The target here is a PD-(D/E)XK nuclease domain-containing protein from Succinivibrio, and the sequence shown may be only one domain of it. The binder is a nanobody, altered a few residues at a time, and each new design is compared with the incumbent, the best so far. Every structure and every binding effect below is a computer prediction, not a measurement.

The target's sequence: MTSEASPYSREECQKALIKVFSAALNTFGYDDNEAFKSEHYCRDIIYFTLSLSGISAQREVISAKGRADLVVELTDKRYVFEFKLADTKSSEDKLLEEAVEQTKDKRYGEILPIKDLIRFAVVVNSNEKAVTEWKIVDIGL
The starting nanobody: EVQLVESGGGLVQAGGSLRLSCVASGINSDDSFMAWYRQPPGNERDWVATILRLLPFPADSVKGRFTVSRDNAKNTLYLQMNSLEPEDTATYYCWDLDKDIWGQGTLVTVSS

In silico complex, binder last:
């Protein structure tokens, strides 16, 4: 009948998605120690988890200003992700900031058809094999 | 309009089991990505489990005890809760990622 938590932020709702990414990285990335430390490989683990589950996902999606790492298409929503890989805890905040600024500069996901667009900046820590920092990027008008 | 309605909550003794249901309805619904959250009394809402179409991802705190599943024919998401503990007492909510909507919640009380 009704929805809950009218002031509930979109970031709290999206934690469910980020937890899936971490579970996929931890479960599937563990078997190849050297290859699983590259940024693209980590993105690819997430991509394959989504794709094999039947979720529409595409890598390296071209738009006018650049190429998004991962785009997930649902009926009403388009999710766009920019990934960074950290090998130390101390580098995560800087890498998150870089992903945020890159996402703003490139305006990923502005493609047809028009959908409700949510942009993520995501930092994966290679030692933890999990998403350790993330943020929804609001470009504004 | 898309709606989510949770049911199946109630009072149960520690060690017991409950099965929660979340029925989805609406036009142009895409419920391939859904989740369960819970809100203990006086506390923040906490993630319990996500299902990605049919693939379950439970939180570490409930792994091995709770199973999320779905029946596409009935447009229903389930949460099977076993080996319940008093710390599992909460209002349980289902959530649909695509529509960004929540149900009204169903209360689970686990007594010792």

Numbering simply runs along each chain. In the starting model, the binder's Phe33, Trp47 and Trp95 sit against a target helix around Cys13 to Lys19, and its Tyr37 side chain hydrogen-bonds to that helix's backbone. In CDR2, Leu52 rests on Thr49, Leu50, Ser53 and Ile55, while Phe57 covers Val20 and Ala23. In CDR3, Leu97 meets Leu74 and Tyr79, and Asp98 and Lys99 work along the stretch from Leu74 to Lys77.

Take Lys99 first. This CDR3 residue lies against the target's Asp76 and forms a salt bridge with it. Is there any binding benefit from K99R, which keeps the positive charge?

None is predicted; it's a liability, and the starting design remains the incumbent. Arg99 only grazes Thr75 and Asp76, and the salt bridge is gone. Keeping the charge is evidently not enough here, perhaps because arginine's larger head group sits less well beside Asp76.

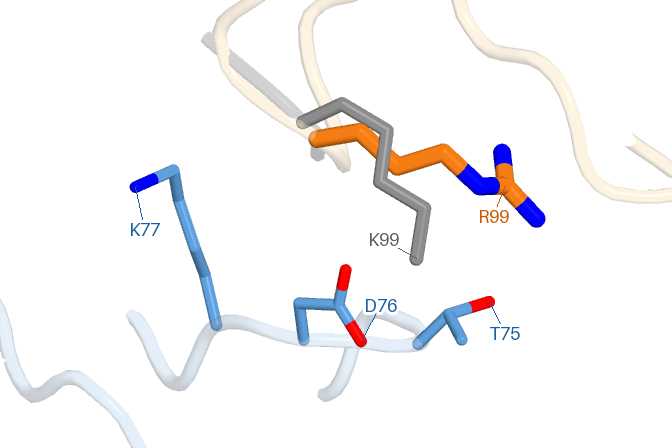
K99R near the target's Thr75, Asp76 and Lys77, with the old side chain gray, the new one orange and the target's residues blue. Here and below, any dashes link polar atoms that lie close in one sampled model; the text follows the consensus of the predictions, so the two can differ.

The next design makes four substitutions: D30E, F33L, T50S and L52I. Asp30 hardly reaches Thr75; Phe33 covers Ala16 and Leu17; Thr50 hydrogen-bonds to the backbone of Ala16 and touches Val20; Leu52 has the contacts given above. Would this variant hurt the binder's grip on the target?

No, binding is predicted to hold about steady, so the incumbent stays. Leu33 adds Val20 to its contacts, Ser50 keeps its hydrogen bond but loses Val20, Ile52 keeps only Ser53 and Ile55, and Glu30 has no steady contact. The swaps are chemically mild, which probably explains the small net effect, though gains and losses could be cancelling.

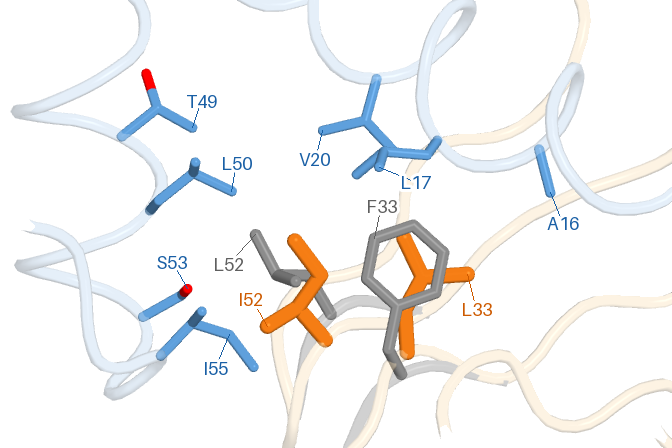
L52I and F33L, with the target's Ala16, Leu17, Val20, Thr49, Leu50, Ser53 and Ile55.

Now L52Y alone, putting an aromatic ring where Leu52 touches Thr49, Leu50, Ser53 and Ile55. If this variant were made, would it lose grip on the target?

Yes, its grip is expected to loosen greatly, and the incumbent stands. The model can't place the binder reliably, so there are no new contacts to interpret. Tyrosine's bulk is a likely culprit at this spot.

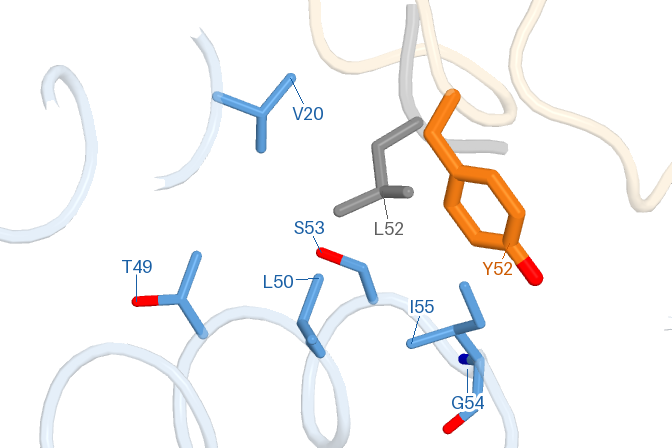
L52Y, with the target's Val20, Thr49, Leu50, Ser53, Gly54 and Ile55.

Leu97, in CDR3, rests on the target's Leu74 and Tyr79. Does L97Y improve binding to the target?

No, the prediction is that it makes binding worse, and the incumbent is kept. Tyr97 moves onto Leu17, where its side chain also hydrogen-bonds to the backbone, and its own backbone bonds to Tyr79. Meanwhile Tyr37 loses its hydrogen bond and its packing at Ala16. The larger, more polar side chain may cost more among its neighbors than its new bonds return.

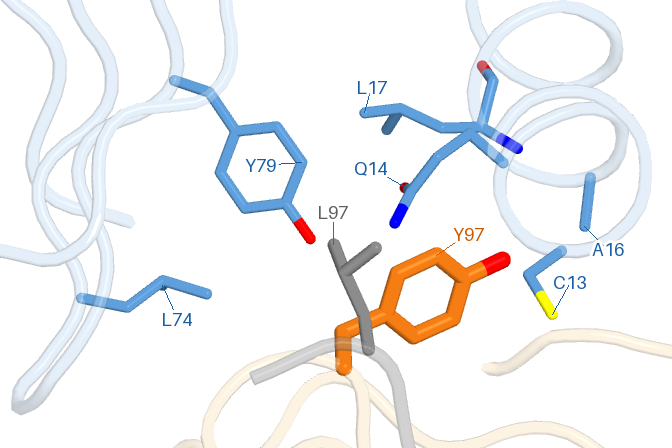
L97Y, with the target's Cys13, Gln14, Ala16, Leu17, Leu74 and Tyr79.

Back to position 52, where the incumbent still has Leu52 against Thr49, Leu50, Ser53 and Ile55. This time the substitution is L52T, smaller and polar. Will the target be bound less tightly?

No, more tightly, by the prediction, and the design with Thr52 becomes the incumbent. Thr52 gives up Thr49 and Leu50 but hydrogen-bonds to both the side chain and the backbone of Ser53. The binder settles slightly differently, and the backbones of Arg53 and Leu54 now bond to that of Ser53. A small side chain with a hydroxyl probably suits a serine neighbor better than a purely greasy one.

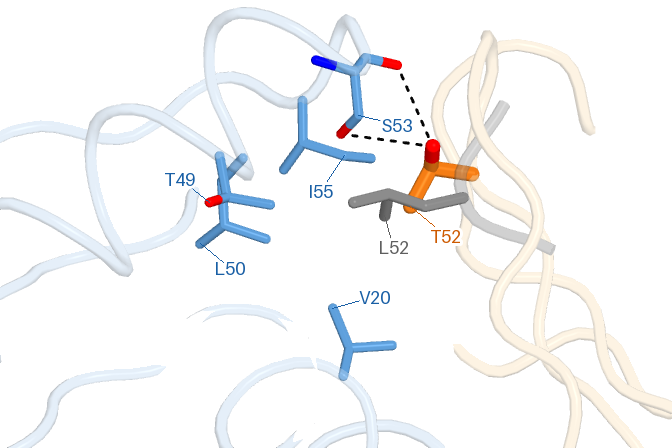
L52T, with the target's Val20, Thr49, Leu50, Ser53 and Ile55.

In the new incumbent, Asp98 lies along Leu74, Thr75 and Asp76. Its side chain hydrogen-bonds to the backbone of Thr75, Asp76 and Lys77, despite the like charge of Asp76 nearby, and its own backbone bonds to Lys77. Does D98E undermine what the incumbent already does well?

Yes, it is predicted to undermine it, and Asp98 stays. Yet Glu98 keeps every one of those contacts and adds packing on Lys77. Elsewhere Phe33 loses Leu74 and Lys99 loses its packing on Asp76, but other residues gain contacts. The contacts don't clearly explain the drop.

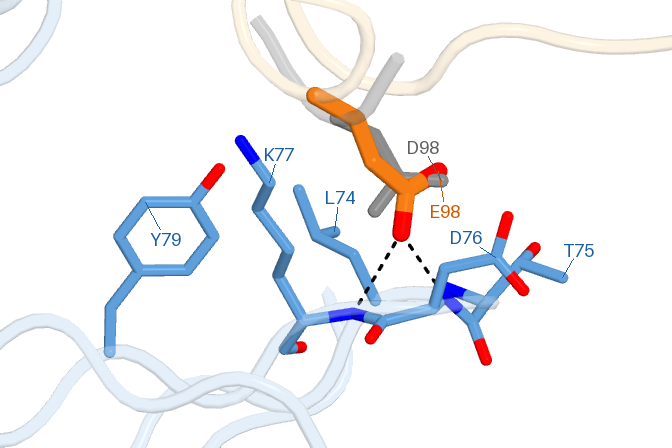
D98E, with the target's Leu74, Thr75, Asp76, Lys77 and Tyr79.

Phe57, at the end of CDR2, now covers Val20, Ala23 and Thr49. Is there any binding benefit from F57L?

None; it's a liability, and a large one in the prediction, so the incumbent is unchanged. Leu57 still reaches Val20 and Ala23 but not Thr49. Thr50 also loses its hydrogen bond to Ala16, and new contacts by framework residues at the target's Tyr8 don't make up for it. Leucine is smaller and lacks the flat ring, so it probably fills this patch less well.

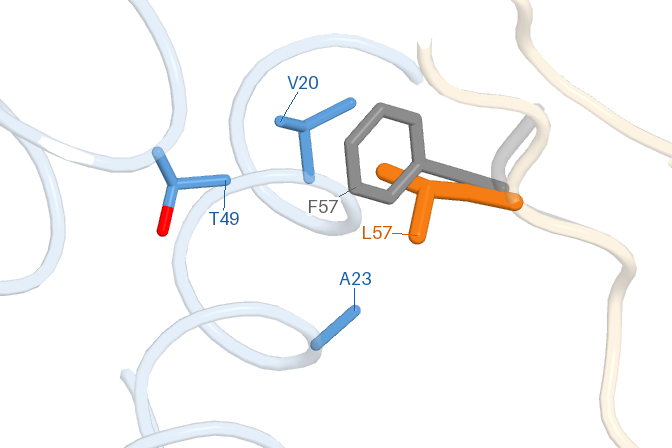
F57L, with the target's Val20, Ala23 and Thr49.

Asp100, late in CDR3, comes only loosely near the target's Lys77. Would the D100E variant hurt the binder's grip?

No, it would improve it, according to the model, and Glu100 joins Thr52 in the incumbent. Glu100 forms salt bridges with both Arg10 and Lys77, and rests on Lys77 as well, though the target's Asp116 puts a like charge nearby. The likely reason is reach: glutamate carries the same charge on a longer side chain.

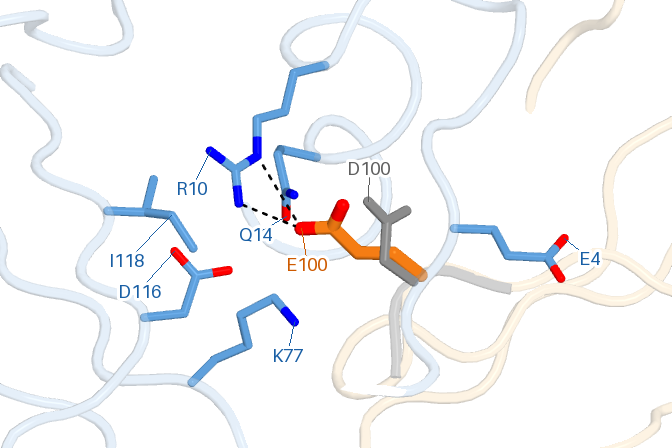
D100E, with the target's Glu4, Arg10, Gln14, Lys77, Asp116 and Ile118.

The following design combines D31E, F33R, L97I and K99R. In the incumbent, Asp31 hydrogen-bonds to Thr75; Phe33 sits among Leu17, Val20, Leu50, Ile55 and Leu74; Leu97 touches Gln14, Leu17 and Tyr79; Lys99 pairs with Asp76. If this variant were made, would it lose grip on the target?

Yes, its grip is predicted to loosen, and the incumbent holds. The binder docks in a different place: Arg33 goes to Ser22, Asn26, Lys129 and Ala130, Ile97 rests on Glu128, Glu31 skims Asn26, and Arg99 finds nothing steady. A charged residue replacing Phe33 in a greasy setting is one plausible cause, but the four changes can't be separated.

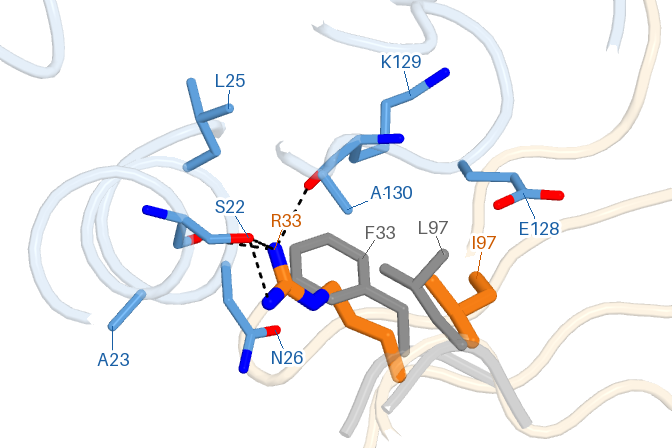
F33R and L97I, with the old binder laid onto the new pose and the target's Ser22, Ala23, Leu25, Asn26, Glu128, Lys129 and Ala130.

Asp98 still holds its place by Leu74, Thr75 and Asp76, with its side chain bonded to the backbone of Asp76 and Lys77. Does D98L improve binding?

No, it is predicted to make binding worse, and Asp98 remains. Leu98 turns to Leu17, Ile55 and Tyr79, with a backbone bond to Tyr79, as the binder moves somewhat. Tyr37 also loses its bonds to the backbone of Glu12 and Cys13. Leucine's side chain can't form the hydrogen bonds that aspartate made, which probably outweighs the new greasy contacts.

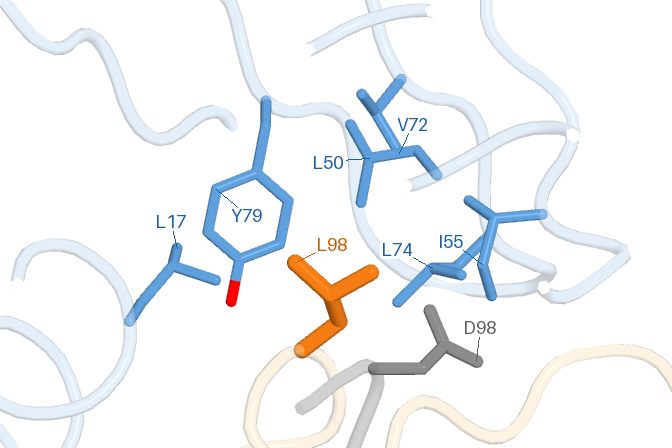
D98L, with the old binder laid onto the new pose and the target's Leu17, Leu50, Ile55, Val72, Leu74 and Tyr79.

Next come S32G, L55M, D98E and K99R together. Ser32 merely brushes Ile55 and Leu74, Leu55 touches Ser53, Asp98 has its usual bonds, and Lys99 keeps its salt bridge with Asp76. Will the target be bound less tightly?

No, more tightly, the model says, and all four substitutions enter the incumbent beside Thr52 and Glu100. Met55 adds Leu52 of the target to its contacts; Glu98 keeps the backbone bonds and gains Thr75 and Lys77; Arg99 loses the salt bridge; Gly32 is little changed. D98E and K99R each looked worse alone, in earlier incumbents, so their effect seems to depend on context. None of the four can be singled out for credit.

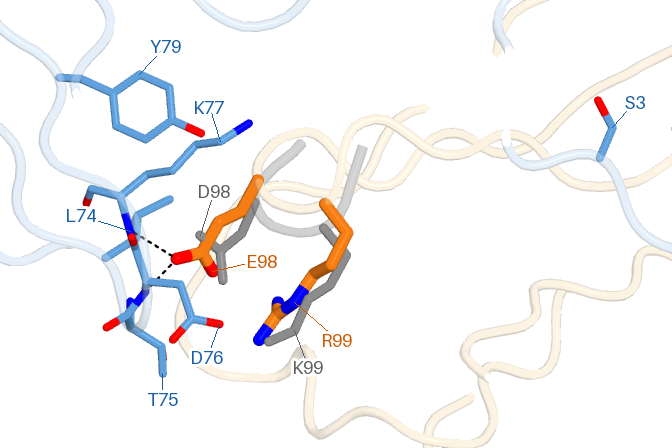
D98E and K99R, with the target's Ser3, Leu74, Thr75, Asp76, Lys77 and Tyr79.

Arg53, in CDR2, rests on Gly54 of the target while its backbone bonds to that of Ser53. Does R53G undermine what the incumbent does well?

Yes, the prediction is that it does, and Arg53 is retained. Gly53 keeps a backbone hydrogen bond to Ser53, but the binder adopts a different pose. Glycine has no side chain to rest on Gly54, and that loss may be part of the reason.

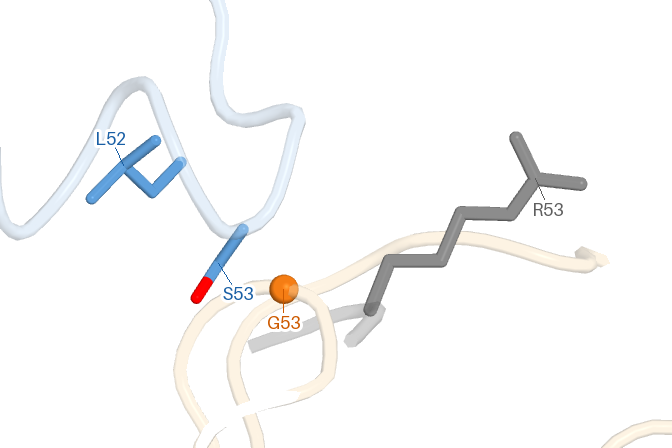
R53G, with the old binder laid onto the new pose and the target's Leu52 and Ser53.

Another foursome: G32Y, F33I, L97G and R99H. Gly32 and Arg99 make only faint contacts. Phe33 sits among Leu17, Val20, Leu50, Ile55 and Leu74, and Leu97 covers Gln14, Ala16, Leu17 and Tyr79 with a backbone bond to Gln14. Is there any binding benefit?

None is predicted; the set is a liability, and the incumbent stays. Ile33 keeps Leu17, Ile55 and Leu74 only, Gly97 scarcely meets Lys77 and Tyr79, and Tyr32 and His99 find no steady partner. Less greasy surface at 33 and 97 is a reasonable suspect, though the changes came together.

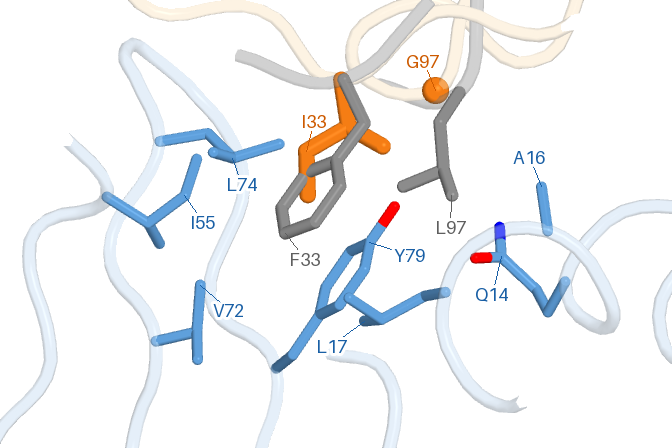
F33I and L97G, with the target's Gln14, Ala16, Leu17, Ile55, Val72, Leu74 and Tyr79.

Phe57 in the current incumbent covers Val20 and Thr49. Would the F57V variant hurt the binder's grip on the target?

Yes, it is predicted to weaken binding severely, so Phe57 stays. Val57 ends up against Thr27 and Phe28 as the binder moves, and Phe33 loses Leu17 and Leu74. A new salt bridge from Asp46 to Lys19 doesn't rescue it. As with leucine, the smaller side chain without a ring probably can't fill phenylalanine's place.

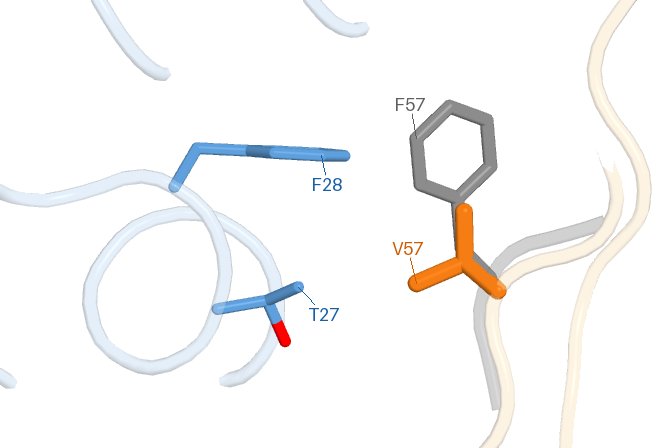
F57V, with the old binder laid onto the new pose and the target's Thr27 and Phe28.

The next design pairs F57V with S29L, D31N and E100D. Ser29 touches nothing steadily, Asp31 passes near Ile55, Leu74 and Thr75, Phe57 covers Val20 and Thr49, and Glu100 bridges Arg10 and Lys77. If this variant were made, would it lose grip?

Yes, its grip is expected to loosen, and the incumbent is kept. Val57 reaches Lys19, Val20 and Ala23, Asp100 keeps Lys77 but not Arg10, Asn31 drifts near Ser53 and Gly54, and Leu29 remains idle. Aspartate's shorter reach may explain the lost salt bridge, but not how much each change matters.

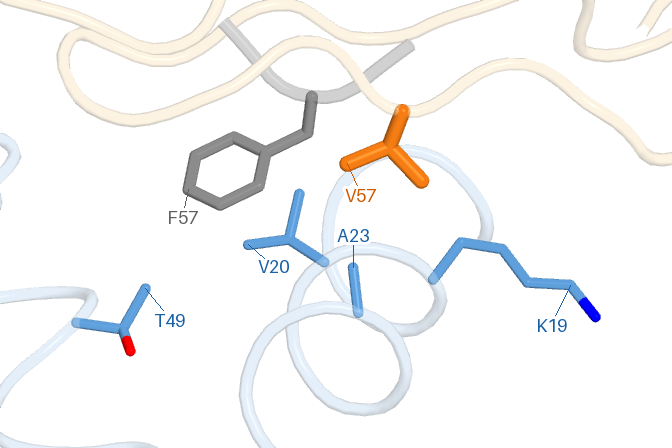
F57V, with the target's Lys19, Val20, Ala23 and Thr49.

Now R53A, L54G, F57V and E100D together. Arg53 and Leu54 both bond through their backbones to Ser53 and rest on Gly54, Leu54 also touching Ser53; Phe57 and Glu100 are as before. Does this set improve binding?

No, it is predicted to make binding far worse, and the incumbent stands. Ala53 touches Leu52, Gly54 of the binder has no steady contact, and Val57 goes to Thr27. Asp100 holds Lys77 and adds Cys13 and Tyr79, but loses Arg10. Three of the four changes trim contact-making side chains in CDR2, a likely but unseparated cause.

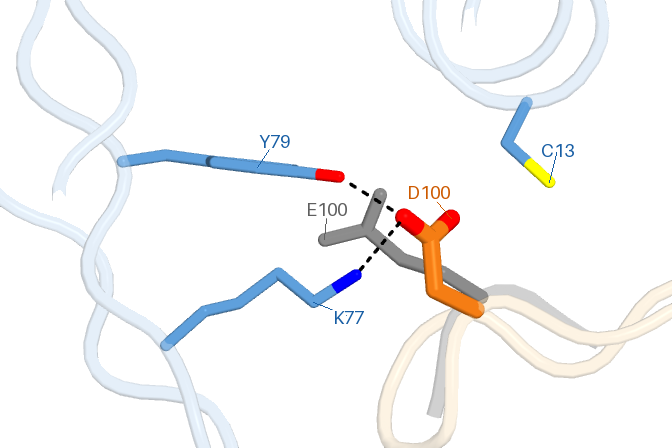
E100D, with the old binder laid onto the new pose and the target's Cys13, Lys77 and Tyr79.

This design joins D31N, F57V, E98Q and E100D. Glu98 lies along Leu74 to Lys77, its side chain bonded to the backbone of Thr75, Asp76 and Lys77; the other three have the contacts already described. Will the target be bound less tightly?

Yes, much less tightly in the prediction, and nothing is carried forward. In a different pose, Gln98 bonds to Thr75 and touches Ile55, but no longer reaches Asp76 or Lys77. Asn31 has no steady contact, Val57 just skims Thr27, and Asp100 keeps Lys77 without Arg10. E98Q removes a negative charge near Lys77, which may contribute, but the set can't be untangled.

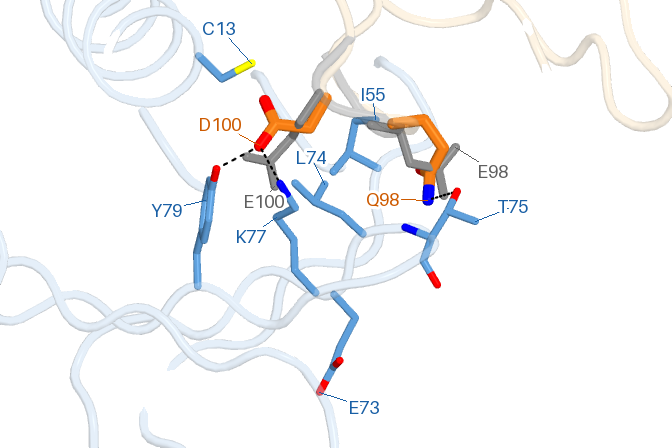
E98Q and E100D, with the old binder laid onto the new pose and the target's Cys13, Ile55, Glu73, Leu74, Thr75, Lys77 and Tyr79.

Consider D31Y, L54Y, F57V and E100D. Asp31 is only near Ile55, Leu74 and Thr75, Leu54 rests on Ser53 and Gly54 with its backbone bonded to Ser53, and Phe57 and Glu100 play their usual parts. Does this set undermine what the incumbent does well?

Yes, badly, by the prediction, and the incumbent is unchanged. Tyr54 trades its contacts for Leu52 of the target, Tyr31 finds no steady partner, Val57 meets Lys19, Val20 and Ala23, and Asp100 again lacks Arg10. Losing the ring at 57 fits the pattern seen there, but the other changes may share the blame.

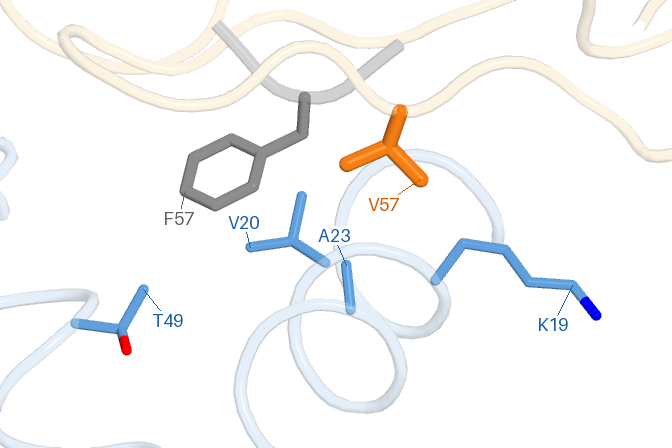
F57V, with the target's Lys19, Val20, Ala23 and Thr49.

The overall best is therefore the incumbent carrying S32G, L52T, L55M, D98E, K99R and D100E, predicted to bind far better than the starting design.

Its sequence: EVQLVESGGGLVQAGGSLRLSCVASGINSDDGFMAWYRQPPGNERDWVATITRLMPFPADSVKGRFTVSRDNAKNTLYLQMNSLEPEDTATYYCWDLEREIWGQGTLVTVSS

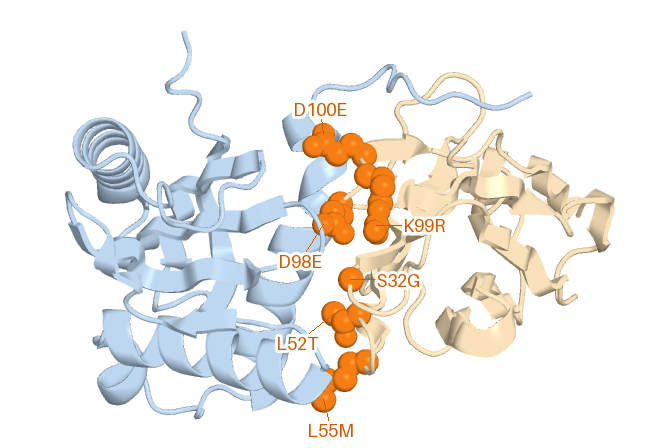
The whole final complex, target pale blue and binder pale orange, with the side chains that differ from the start as orange spheres.

What does this target want from a binder? The predictions favor a large aromatic at 57, over Val20 and Thr49: leucine and valine each fared far worse alone, and every set containing valine also lost. At 52 they favor a small polar threonine beside Ser53 and speak against tyrosine. At 100 they favor glutamate, long enough to reach both Arg10 and Lys77; the returns to aspartate always came with F57V, so they add little.

Position 98 seems to need an acid that can bond to the backbone from Thr75 to Lys77. Leucine fared worse alone and glutamine lost within a set, while the choice between aspartate and glutamate depends on the surroundings. Leucine at 97 is favored over tyrosine; isoleucine and glycine there appeared only in losing sets. Arginine at 53 is favored over glycine, with alanine seen only in a losing set.

Phe33 is best kept greasy: leucine was tolerated in a neutral set, while arginine and isoleucine came in losing ones. Position 99 is unsettled, since K99R looked worse alone yet belongs to the best design, and Gly32 and Met55 were never tested by themselves. Tyr37, Trp47 and Trp95 line the helix around Cys13 to Lys19 and were never changed, so keeping them is the cautious choice. Above all, the predictions advise against shrinking Phe57, crowding position 52, or giving up the acids that face Arg10 and Lys77.